# Interface changes in a minibinder designed against a Herbaspirillum FadR/GntR family transcriptional regulator

Target sequence: MSSGSDAPILDYLQAQILLESTIASFAARRRTDGDLRLIKDRLVLRGEWKLGRQRSEFFERDRLFHESISVASHNPPLSQIHRTFVTAERQRLRLLVDVGISPGMDFMAHNRIYSAIADQDSVEAENAVRNMFAPLLEFVATDLK

Starting binder sequence: DDEDEAIIQKVFGSALSKRAARKAFRWLRRQLRKLKAAGKDTPEAKEKVRSKFYNFLFWLLLN

The predicted pose of the binder on its target:
Amino acid sequence: MSSGSDAPILDYLQAQILLESTIASFAARRRTDGDLRLIKDRLVLRGEWKLGRQRSEFFERDRLFHESISVASHNPPLSQIHRTFVTAERQRLRLLVDVGISPGMDFMAHNRIYSAIADQDSVEAENAVRNMFAPLLEFVATDLK
Amino acid sequence: DDEDEAIIQKVFGSALSKRAARKAFRWLRRQLRKLKAAGKDTPEAKEKVRSKFYNFLFWLLLN
């Protein structure tokens, strides 16, 4: 997280994008058919954020989807590095929802990642992750400056 | 805004995340004021602004 300017937040986001796009690339190359089945099941289970649904379950479903991709990468050191960037702040997420702040989540962006991994297209897997983060990256880099 | 600060103190745990959240709240307030001043503060326009704000706060808490 940043410590005196917005540059550190941007640095963390860029590092996350690098790690997650690389994880997806490895998953596309190394996934088994069993891995792919689990990723598909967790994509379906995750679904779409719906206004008014109580939602700690959605955050856990989202975590489970991304974890299945990390497992499919078959690169334990990379998975460990990624875990140091991800926080399990579920209690804090619930507090955010309780005060009326809820995320917008895009099923199609997540489905694009799954499809790239299914196709074993490592370049597209990287691109799908970068595309998923693109609006957030633009917001942090330009609107919050 | 005292209401925004209360949420920030309740939800975010580090000085770093609190500062980032404050910038996002200030941005949100500024955008909503701009929409109102331009007579463009439809529910749809406001929700587009809020969606960017929510997506960032969600990311900030998860990562």

The site on the regulator was largely hydrophobic. It comprised a helical surface around Ile9, Gln16, Leu136 and Phe139, a helical stretch from Arg92 to Val99, and the adjoining loop from Gly100 to Gly104. The 63-residue binder engaged it mainly through the third of its three helices.

All structures and outcomes described here were computational predictions, and none was measured in a laboratory. Each variant was built on and compared with the working design, meaning the best design up to that point. All changes were made in the binder.

## Helix 3 and its flanking contacts

Variant 1 combined K23D, F53I, F56M and L60F. Binder Lys23 had formed a salt bridge with target Asp6, and Phe56 had nestled among the target's Ile9, Leu136, Phe139, Val140 and Leu144. Phe53 had grazed target Ile101, and Leu60 had met target Met1. With these changes, predicted binding became far worse, and no reliable pose emerged. Charge repulsion and lost aromatic packing were both plausible causes.

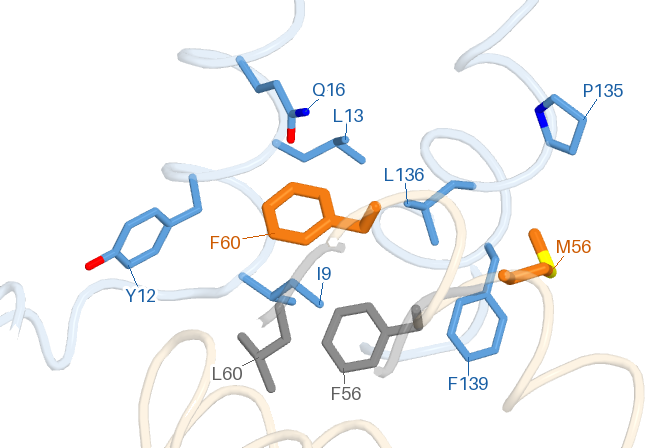
F56M and L60F near target Ile9, Tyr12, Leu136 and Phe139, with old side chains in gray, new ones in orange and target residues in blue. In every panel, a dashed line is a polar contact in that particular model; the text goes by what most predictions agree on, which may be fewer bonds.

Variant 2 carried V11D, R19N, A24W and W59I. Binder Val11 had contacted target Arg92, Leu95 and Leu96, while Arg19 and Ala24 had made only glancing contacts. Trp59 had lain against target Ile9, Leu13 and Leu136 and hydrogen-bonded to Gln16. The model estimated that binding was greatly diminished. The binder could not be placed with confidence, perhaps because a carboxylate faced leucines or because the indole was missing.

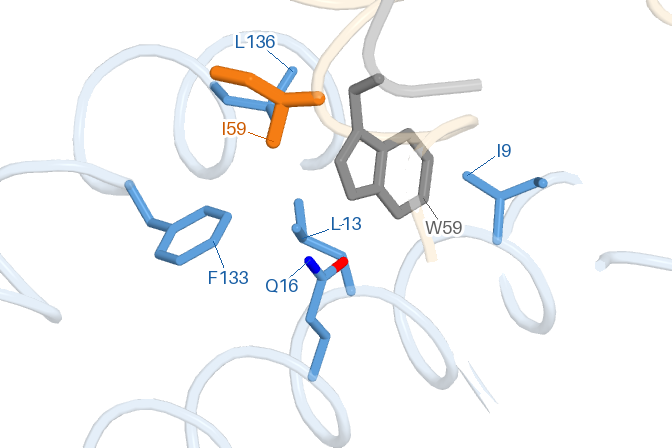
W59I, overlaid on the earlier pose, near target Ile9, Leu13, Gln16 and Leu136.

Variant 3 introduced K10R, F12L, L16F and R19K. Binder Lys10 had rested on target Leu95, Phe12 had brushed target Arg92, and Leu16 and Arg19 had lain by the target's N-terminus. The set amounted to a downgrade in predicted binding. Its pose was uncertain, and the contacts did not explain the loss.

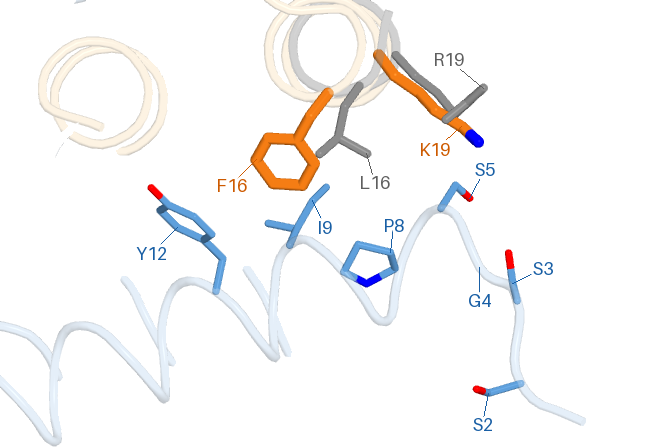
L16F and R19K near target Ser2, Ser3, Pro8 and Ile9.

Variant 4 made the single change W59Y, replacing the indole that had bridged target Ile9, Leu13, Gln16 and Leu136. Computed affinity worsened, and no dependable pose was found. Aromatic character alone therefore seemed insufficient, probably because the site suited both the breadth of tryptophan and the position of its hydrogen-bond donor.

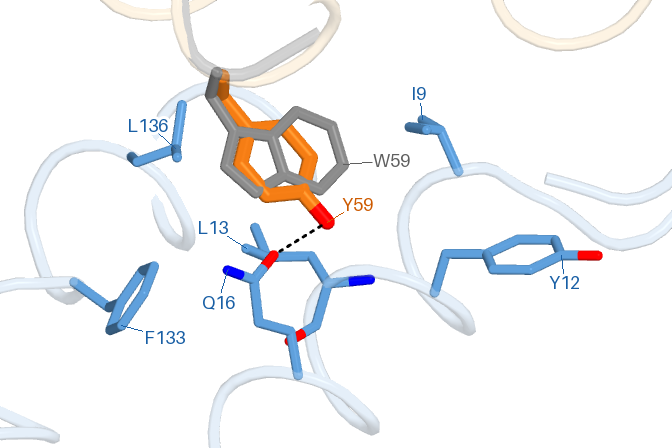
W59Y among target Ile9, Leu13, Gln16 and Leu136.

Variant 5 combined R19Q, F25Y, F58S and W59F. Binder Arg19 had skimmed the target's N-terminus, and Phe25 its Ile101. Phe58 had packed against target Phe59, Leu93 and Pro103, while Trp59 had reached target Gln16. For this combination, predicted binding fell sharply, with no well-defined complex. Weakening two adjacent hydrophobic anchors was a likely cause, although their contributions could not be separated.

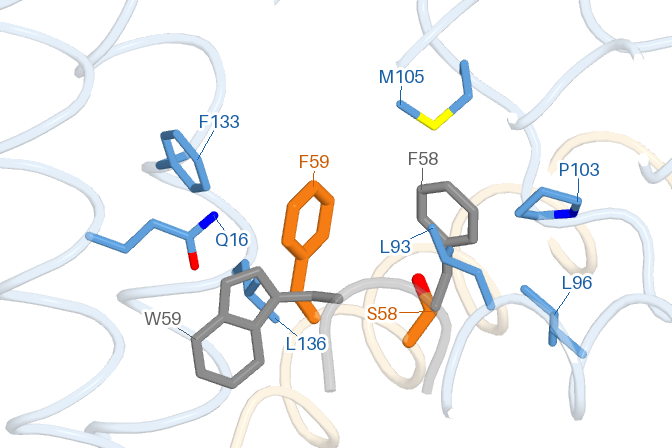
W59F and F58S near target Gln16, Leu93, Pro103 and Leu136.

## The end of helix 3 and the surface around target Leu93

Variant 6 contained only L62K. Binder Leu62 had touched target Leu93 and shared a backbone hydrogen bond with target Thr87. The model estimated weaker binding and gave no reliable pose. Because lysine retains the same backbone groups, the loss probably reflected placing a charge at a nonpolar contact.

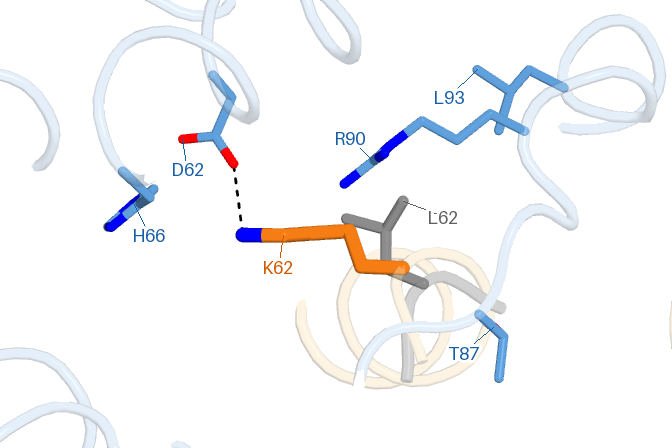
L62K near target Asp62, Thr87, Arg90 and Leu93.

Variant 7 carried I7L, V11I, F56L and L61K. Binder Ile7 and Val11 had covered target Val99, Leu95 and Leu96, Phe56 had filled the patch around target Phe139, and Leu61 had leaned on target Arg92, Leu93 and Leu96. Together the changes represented a large downgrade in predicted binding. No pose was secure enough to interpret, but loss of the Phe56 ring was a feature shared with variant 1.

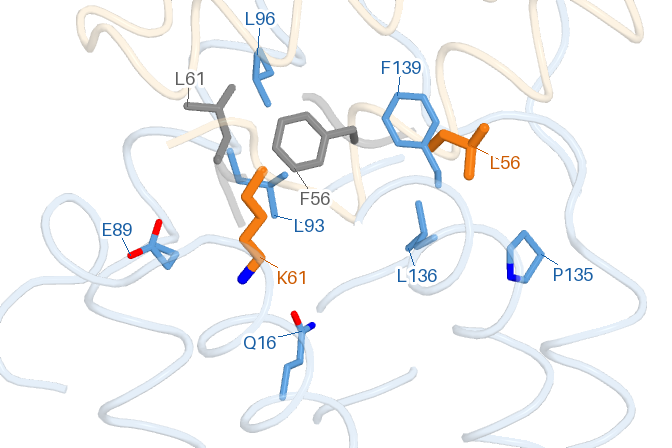
F56L and L61K near target Glu89, Leu93, Leu136 and Phe139.

Variant 8 joined I7L and L61K with F53A and L62M. Binder Ile7 had touched target Val99, Phe53 had grazed target Ile101, and both Leu61 and Leu62 had met target Leu93. Computed affinity improved, and all four changes entered the working design.

Leu7 now reached target Leu96 as well as Val99, Lys61 formed a salt bridge with target Glu89, Met62 stayed on target Leu93, and Ala53 brushed target Phe139. Among other shifts, binder Asn55 gained a hydrogen bond to the backbone of target Gly104, and Phe25 settled against target Ile101. The gain may have reflected this wider repacking and could not be assigned to one change.

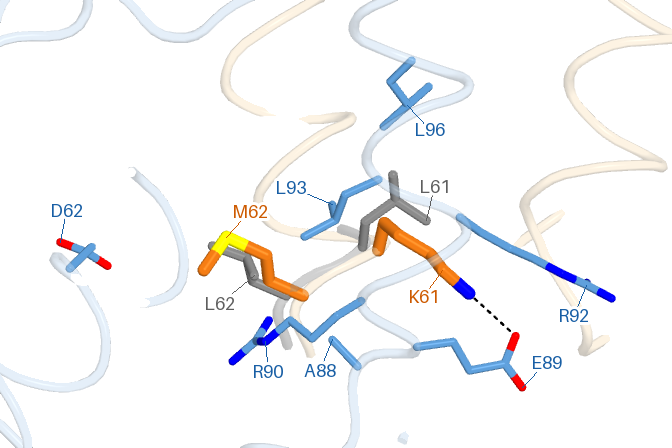
L61K and L62M near target Glu89, Arg92, Leu93 and Leu96.

Variant 9 introduced F56L, L57I, L60F and M62I. Binder Phe56 had occupied the patch around target Phe139, and Met62 had touched target Leu93. Leu57 had only skimmed target Leu96 and Ile101, and Leu60 target Ile9. Here, predicted binding became far worse, and the pose was unresolved. Removal of Phe56 was again suspect, although two new β-branched residues might also have strained the helix.

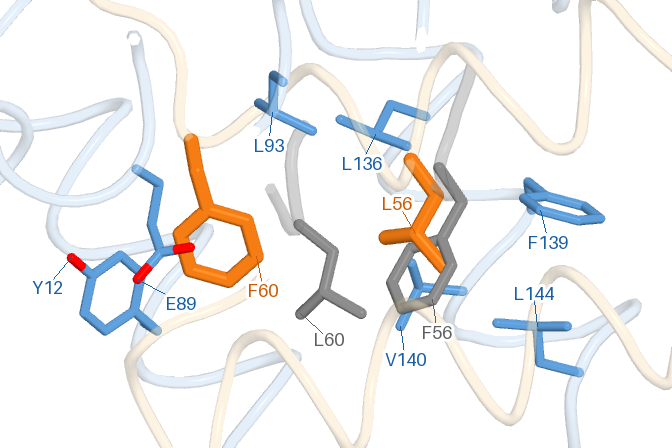
F56L and L60F near target Tyr12, Leu136, Phe139 and Leu144.

Variant 10 made the single change K61A, removing a side chain that had lain along target Arg92 and Leu93 and paired with Glu89. The model estimated a large boost in binding, and Ala61 was carried forward. Alanine only brushed target Leu93 and Leu96, and the salt bridge between binder Lys23 and target Asp6 was also lost, so the contacts did not explain the gain. Possibly a small, helix-favoring residue eased crowding or avoided the cost of partly burying a charge near target Arg92.

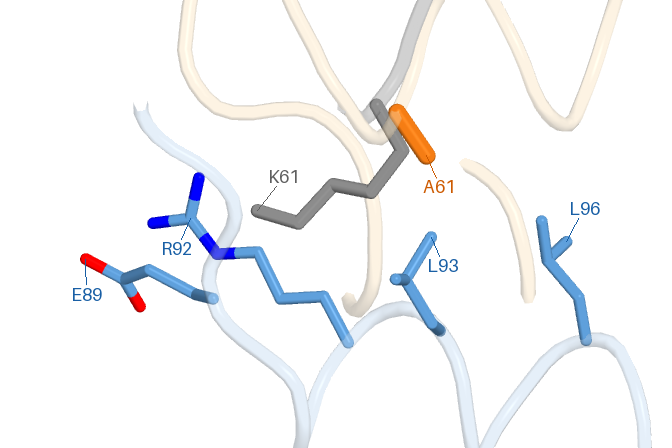
K61A near target Glu89, Arg92, Leu93 and Leu96.

## The target loop around Ile101

Variant 11 combined F25H, K52A, Y54H and F58Q. Binder Phe25 and Tyr54 had rested on target Ile101, and Lys52 on target Phe139. Phe58 had spanned the target's Phe59, Leu93, Leu96, Val97 and loop residues Ile101 to Pro103. The set was a major downgrade in predicted binding and yielded no trustworthy pose. More polar side chains probably suited this hydrophobic surface poorly.

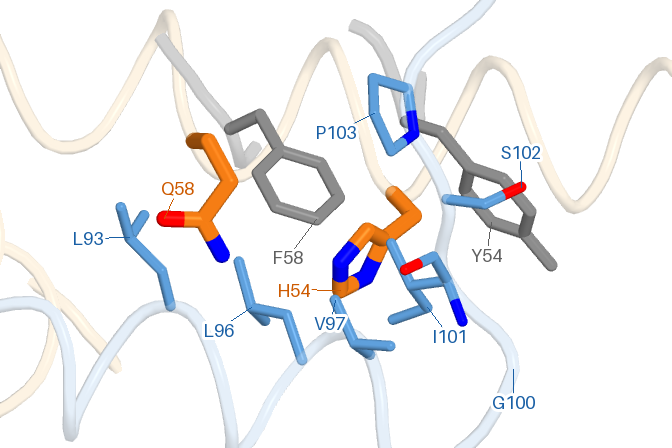
F58Q and Y54H, overlaid on the earlier pose, near target Leu93, Val97, Ile101 and Pro103.

Variant 12 carried L7I, Y54F, N55V and F58Q. Binder Leu7 had covered target Leu95, Leu96 and Val99, while Tyr54, Asn55 and Phe58 had all engaged the target loop. Computed affinity worsened greatly. Ile7 and Val55 made no persistent contact, Phe54 grazed target Val99, and Gln58 retained only target Phe59. The binder appeared to have lost much of its hold on the loop, including the hydrogen bond to target Gly104.

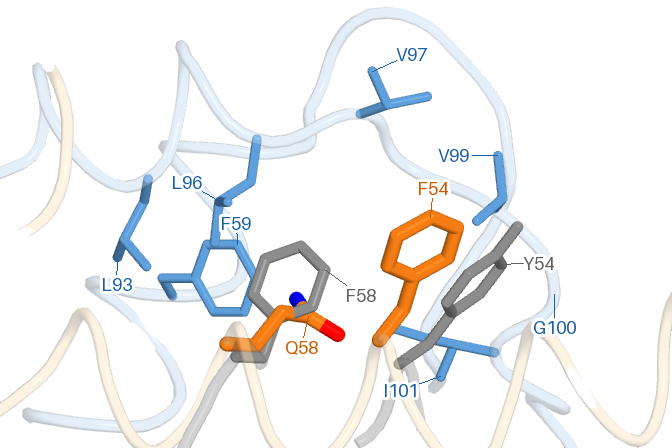
F58Q and Y54F near target Phe59, Leu96, Val99 and Ile101.

## Helix 2 and the neighboring helix 3 contacts

Variant 13 introduced V11A, L16F, N55L and N63G. Binder Val11 had touched target Arg92, Leu95 and Leu96, and Leu16 had met target Ser2 and Ile9. Asn55 and Asn63 had hydrogen-bonded to target Gly104 and Met1, respectively. With this set, predicted binding declined. Ala11 kept only target Leu96, Phe16 met target Pro8 and Ile9, Leu55 reached target Leu136, and Gly63 skimmed target Phe85. The new packing apparently failed to offset the lost hydrogen bonds and reduced helix 1 contact.

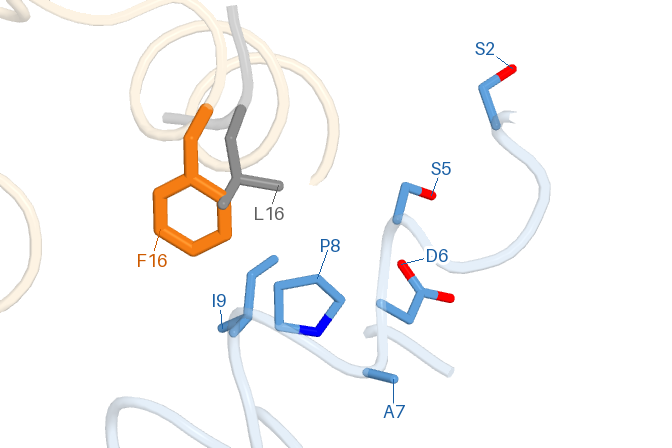
L16F near target Ser2, Pro8 and Ile9.

Variant 14 contained only W27I, at a position that had packed against target Phe139 and Asp143. The model estimated essentially unchanged binding, and the working design kept Trp27. Isoleucine preserved both contacts and added target Leu144, while binder Lys23 regained its salt bridge with target Asp6. A smaller hydrophobic side chain thus seemed adequate here.

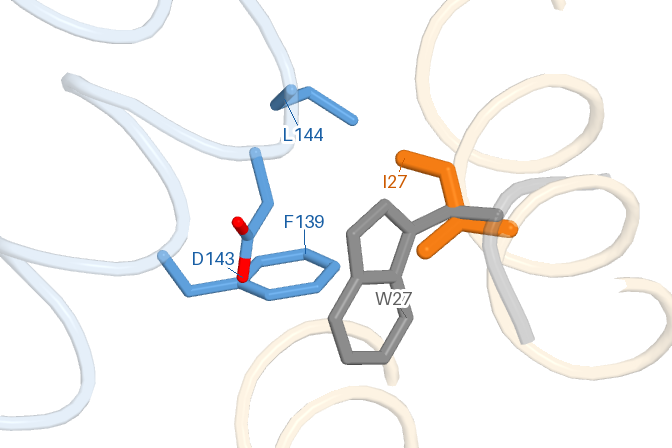
W27I beside target Phe139, Asp143 and Leu144.

Variant 15 combined A15P, S17K, V49A and F58I. Of the replaced residues, only Phe58 had made steady contact, lying between the target's Phe59, Leu93 helix and Ile101 loop. The combination was an upgrade in predicted binding and became the working design. Ile58 kept target Phe59 and Ile101 to Pro103 but released Leu93, Leu96 and Val97, and binder Leu57 gained contact with target Ile101. A compact hydrophobic residue may have fitted the loop better, although the other changes, still without steady contacts, could have acted through the binder's fold.

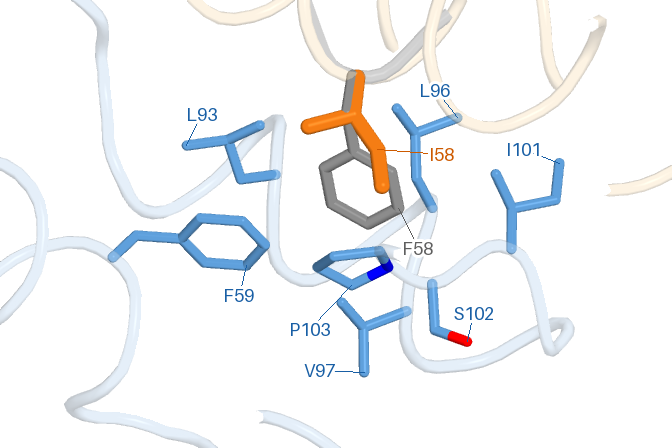
F58I near target Phe59, Ile101, Ser102 and Pro103.

Variant 16 carried A24E, K52I, A61M and M62Y. Binder Ala24 and Lys52 had both touched target Phe139, Ala61 had grazed target Ala88, Leu93 and Leu96, and Met62 had rested on that same Leu93. Computed affinity dropped steeply, leaving no reliable pose. A carboxylate beside target Phe139, or added bulk near target Leu93, might have been responsible.

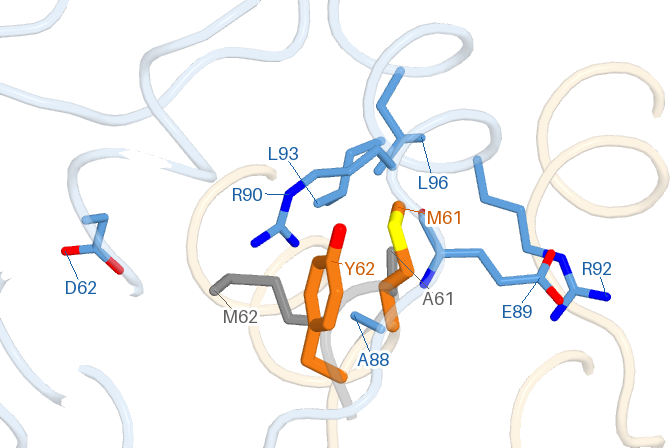
M62Y and A61M, overlaid on the earlier pose, near target Ala88, Arg92, Leu93 and Leu96.

Variant 17 introduced L16Y, W27M, F56L and N63F. Binder Leu16 and Phe56 had both touched target Ile9, Trp27 and Phe56 had shared target Phe139, and Asn63 had met target Tyr12. In this case, predicted binding became far worse. Met27 and Phe63 kept their predecessors' partners, but Tyr16 shifted to target Asp6, Ala7 and Pro8, and Leu56 lost target Ile9 and Val140. Poorer filling of this hydrophobic patch was a likely cause, despite new contacts from binder Lys23 and Leu60.

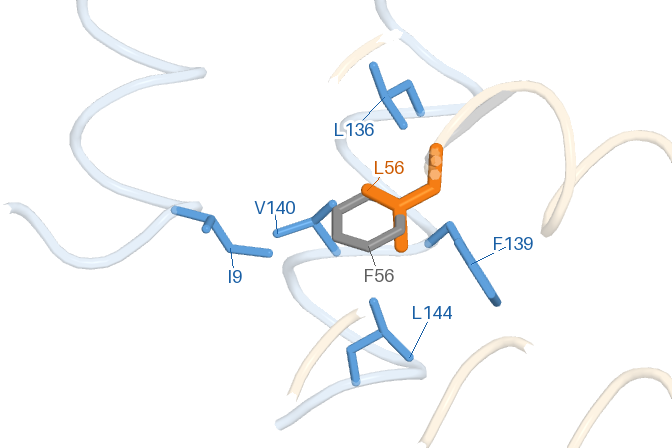
F56L among target Ile9, Leu136, Phe139, Val140 and Leu144.

Variant 18 combined R19F, A24P, W27F and K52E. Binder Arg19 had lacked a steady partner, whereas Ala24, Trp27 and Lys52 had all packed against target Phe139. The model estimated greatly diminished binding and could not settle on a pose. Proline may have disrupted the middle of helix 2, and glutamate may have been unfavorable on a surface that included target Asp143.

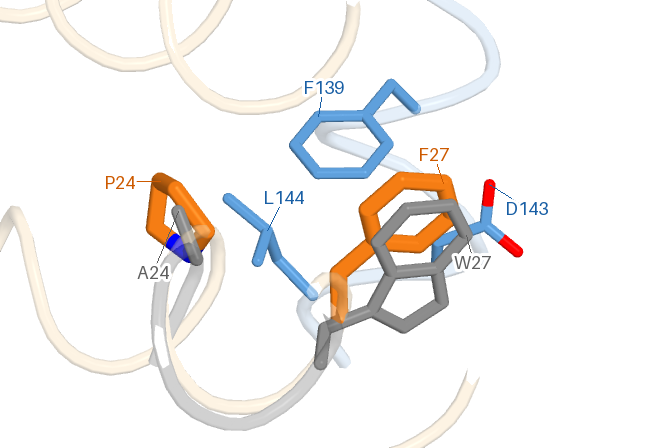
W27F and A24P, overlaid on the earlier pose, near target Phe139, Asp143 and Leu144.

## The interface as a whole

Variant 15 was the best design overall, with a confidently modelled interface and far better predicted binding than the starting design. It carried I7L, A15P, S17K, V49A, F53A, F58I, L61A and L62M.

Final binder sequence: DDEDEALIQKVFGSPLKKRAARKAFRWLRRQLRKLKAAGKDTPEAKEKARSKAYNFLIWLAMN

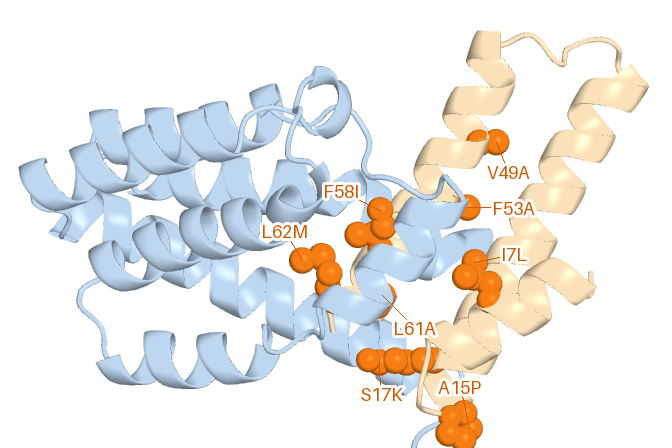
The final complex, with the target in pale blue, the binder in pale orange and side chains that differ from the start as orange spheres.

The predictions favored a hydrophobic face on binder helix 3, built around positions 56, 58 and 59. Trp59 combined broad packing with a hydrogen bond to target Gln16, and even tyrosine fell short there. Phe56 linked target Ile9 to the Leu136–Leu144 surface, and every variant lacking it fared far worse, although none changed it alone. Position 58 accommodated isoleucine or phenylalanine against target Phe59 and the Ile101 loop, whereas serine and glutamine appeared only in much poorer variants.

Around this core, the predictions favored alanine over lysine at binder position 61, despite the lysine's salt bridge, and leucine or methionine at 62. Binder Leu7 and Val11 covered target Leu95 and Leu96, Asn55 hydrogen-bonded to the target loop, and position 27 accepted either tryptophan or isoleucine. Single changes argued against lysine at 61 or 62. Combined changes argued, less directly, against replacing binder Lys52 or putting a bulky, acidic or helix-breaking residue at Ala24, both of which lay against target Phe139.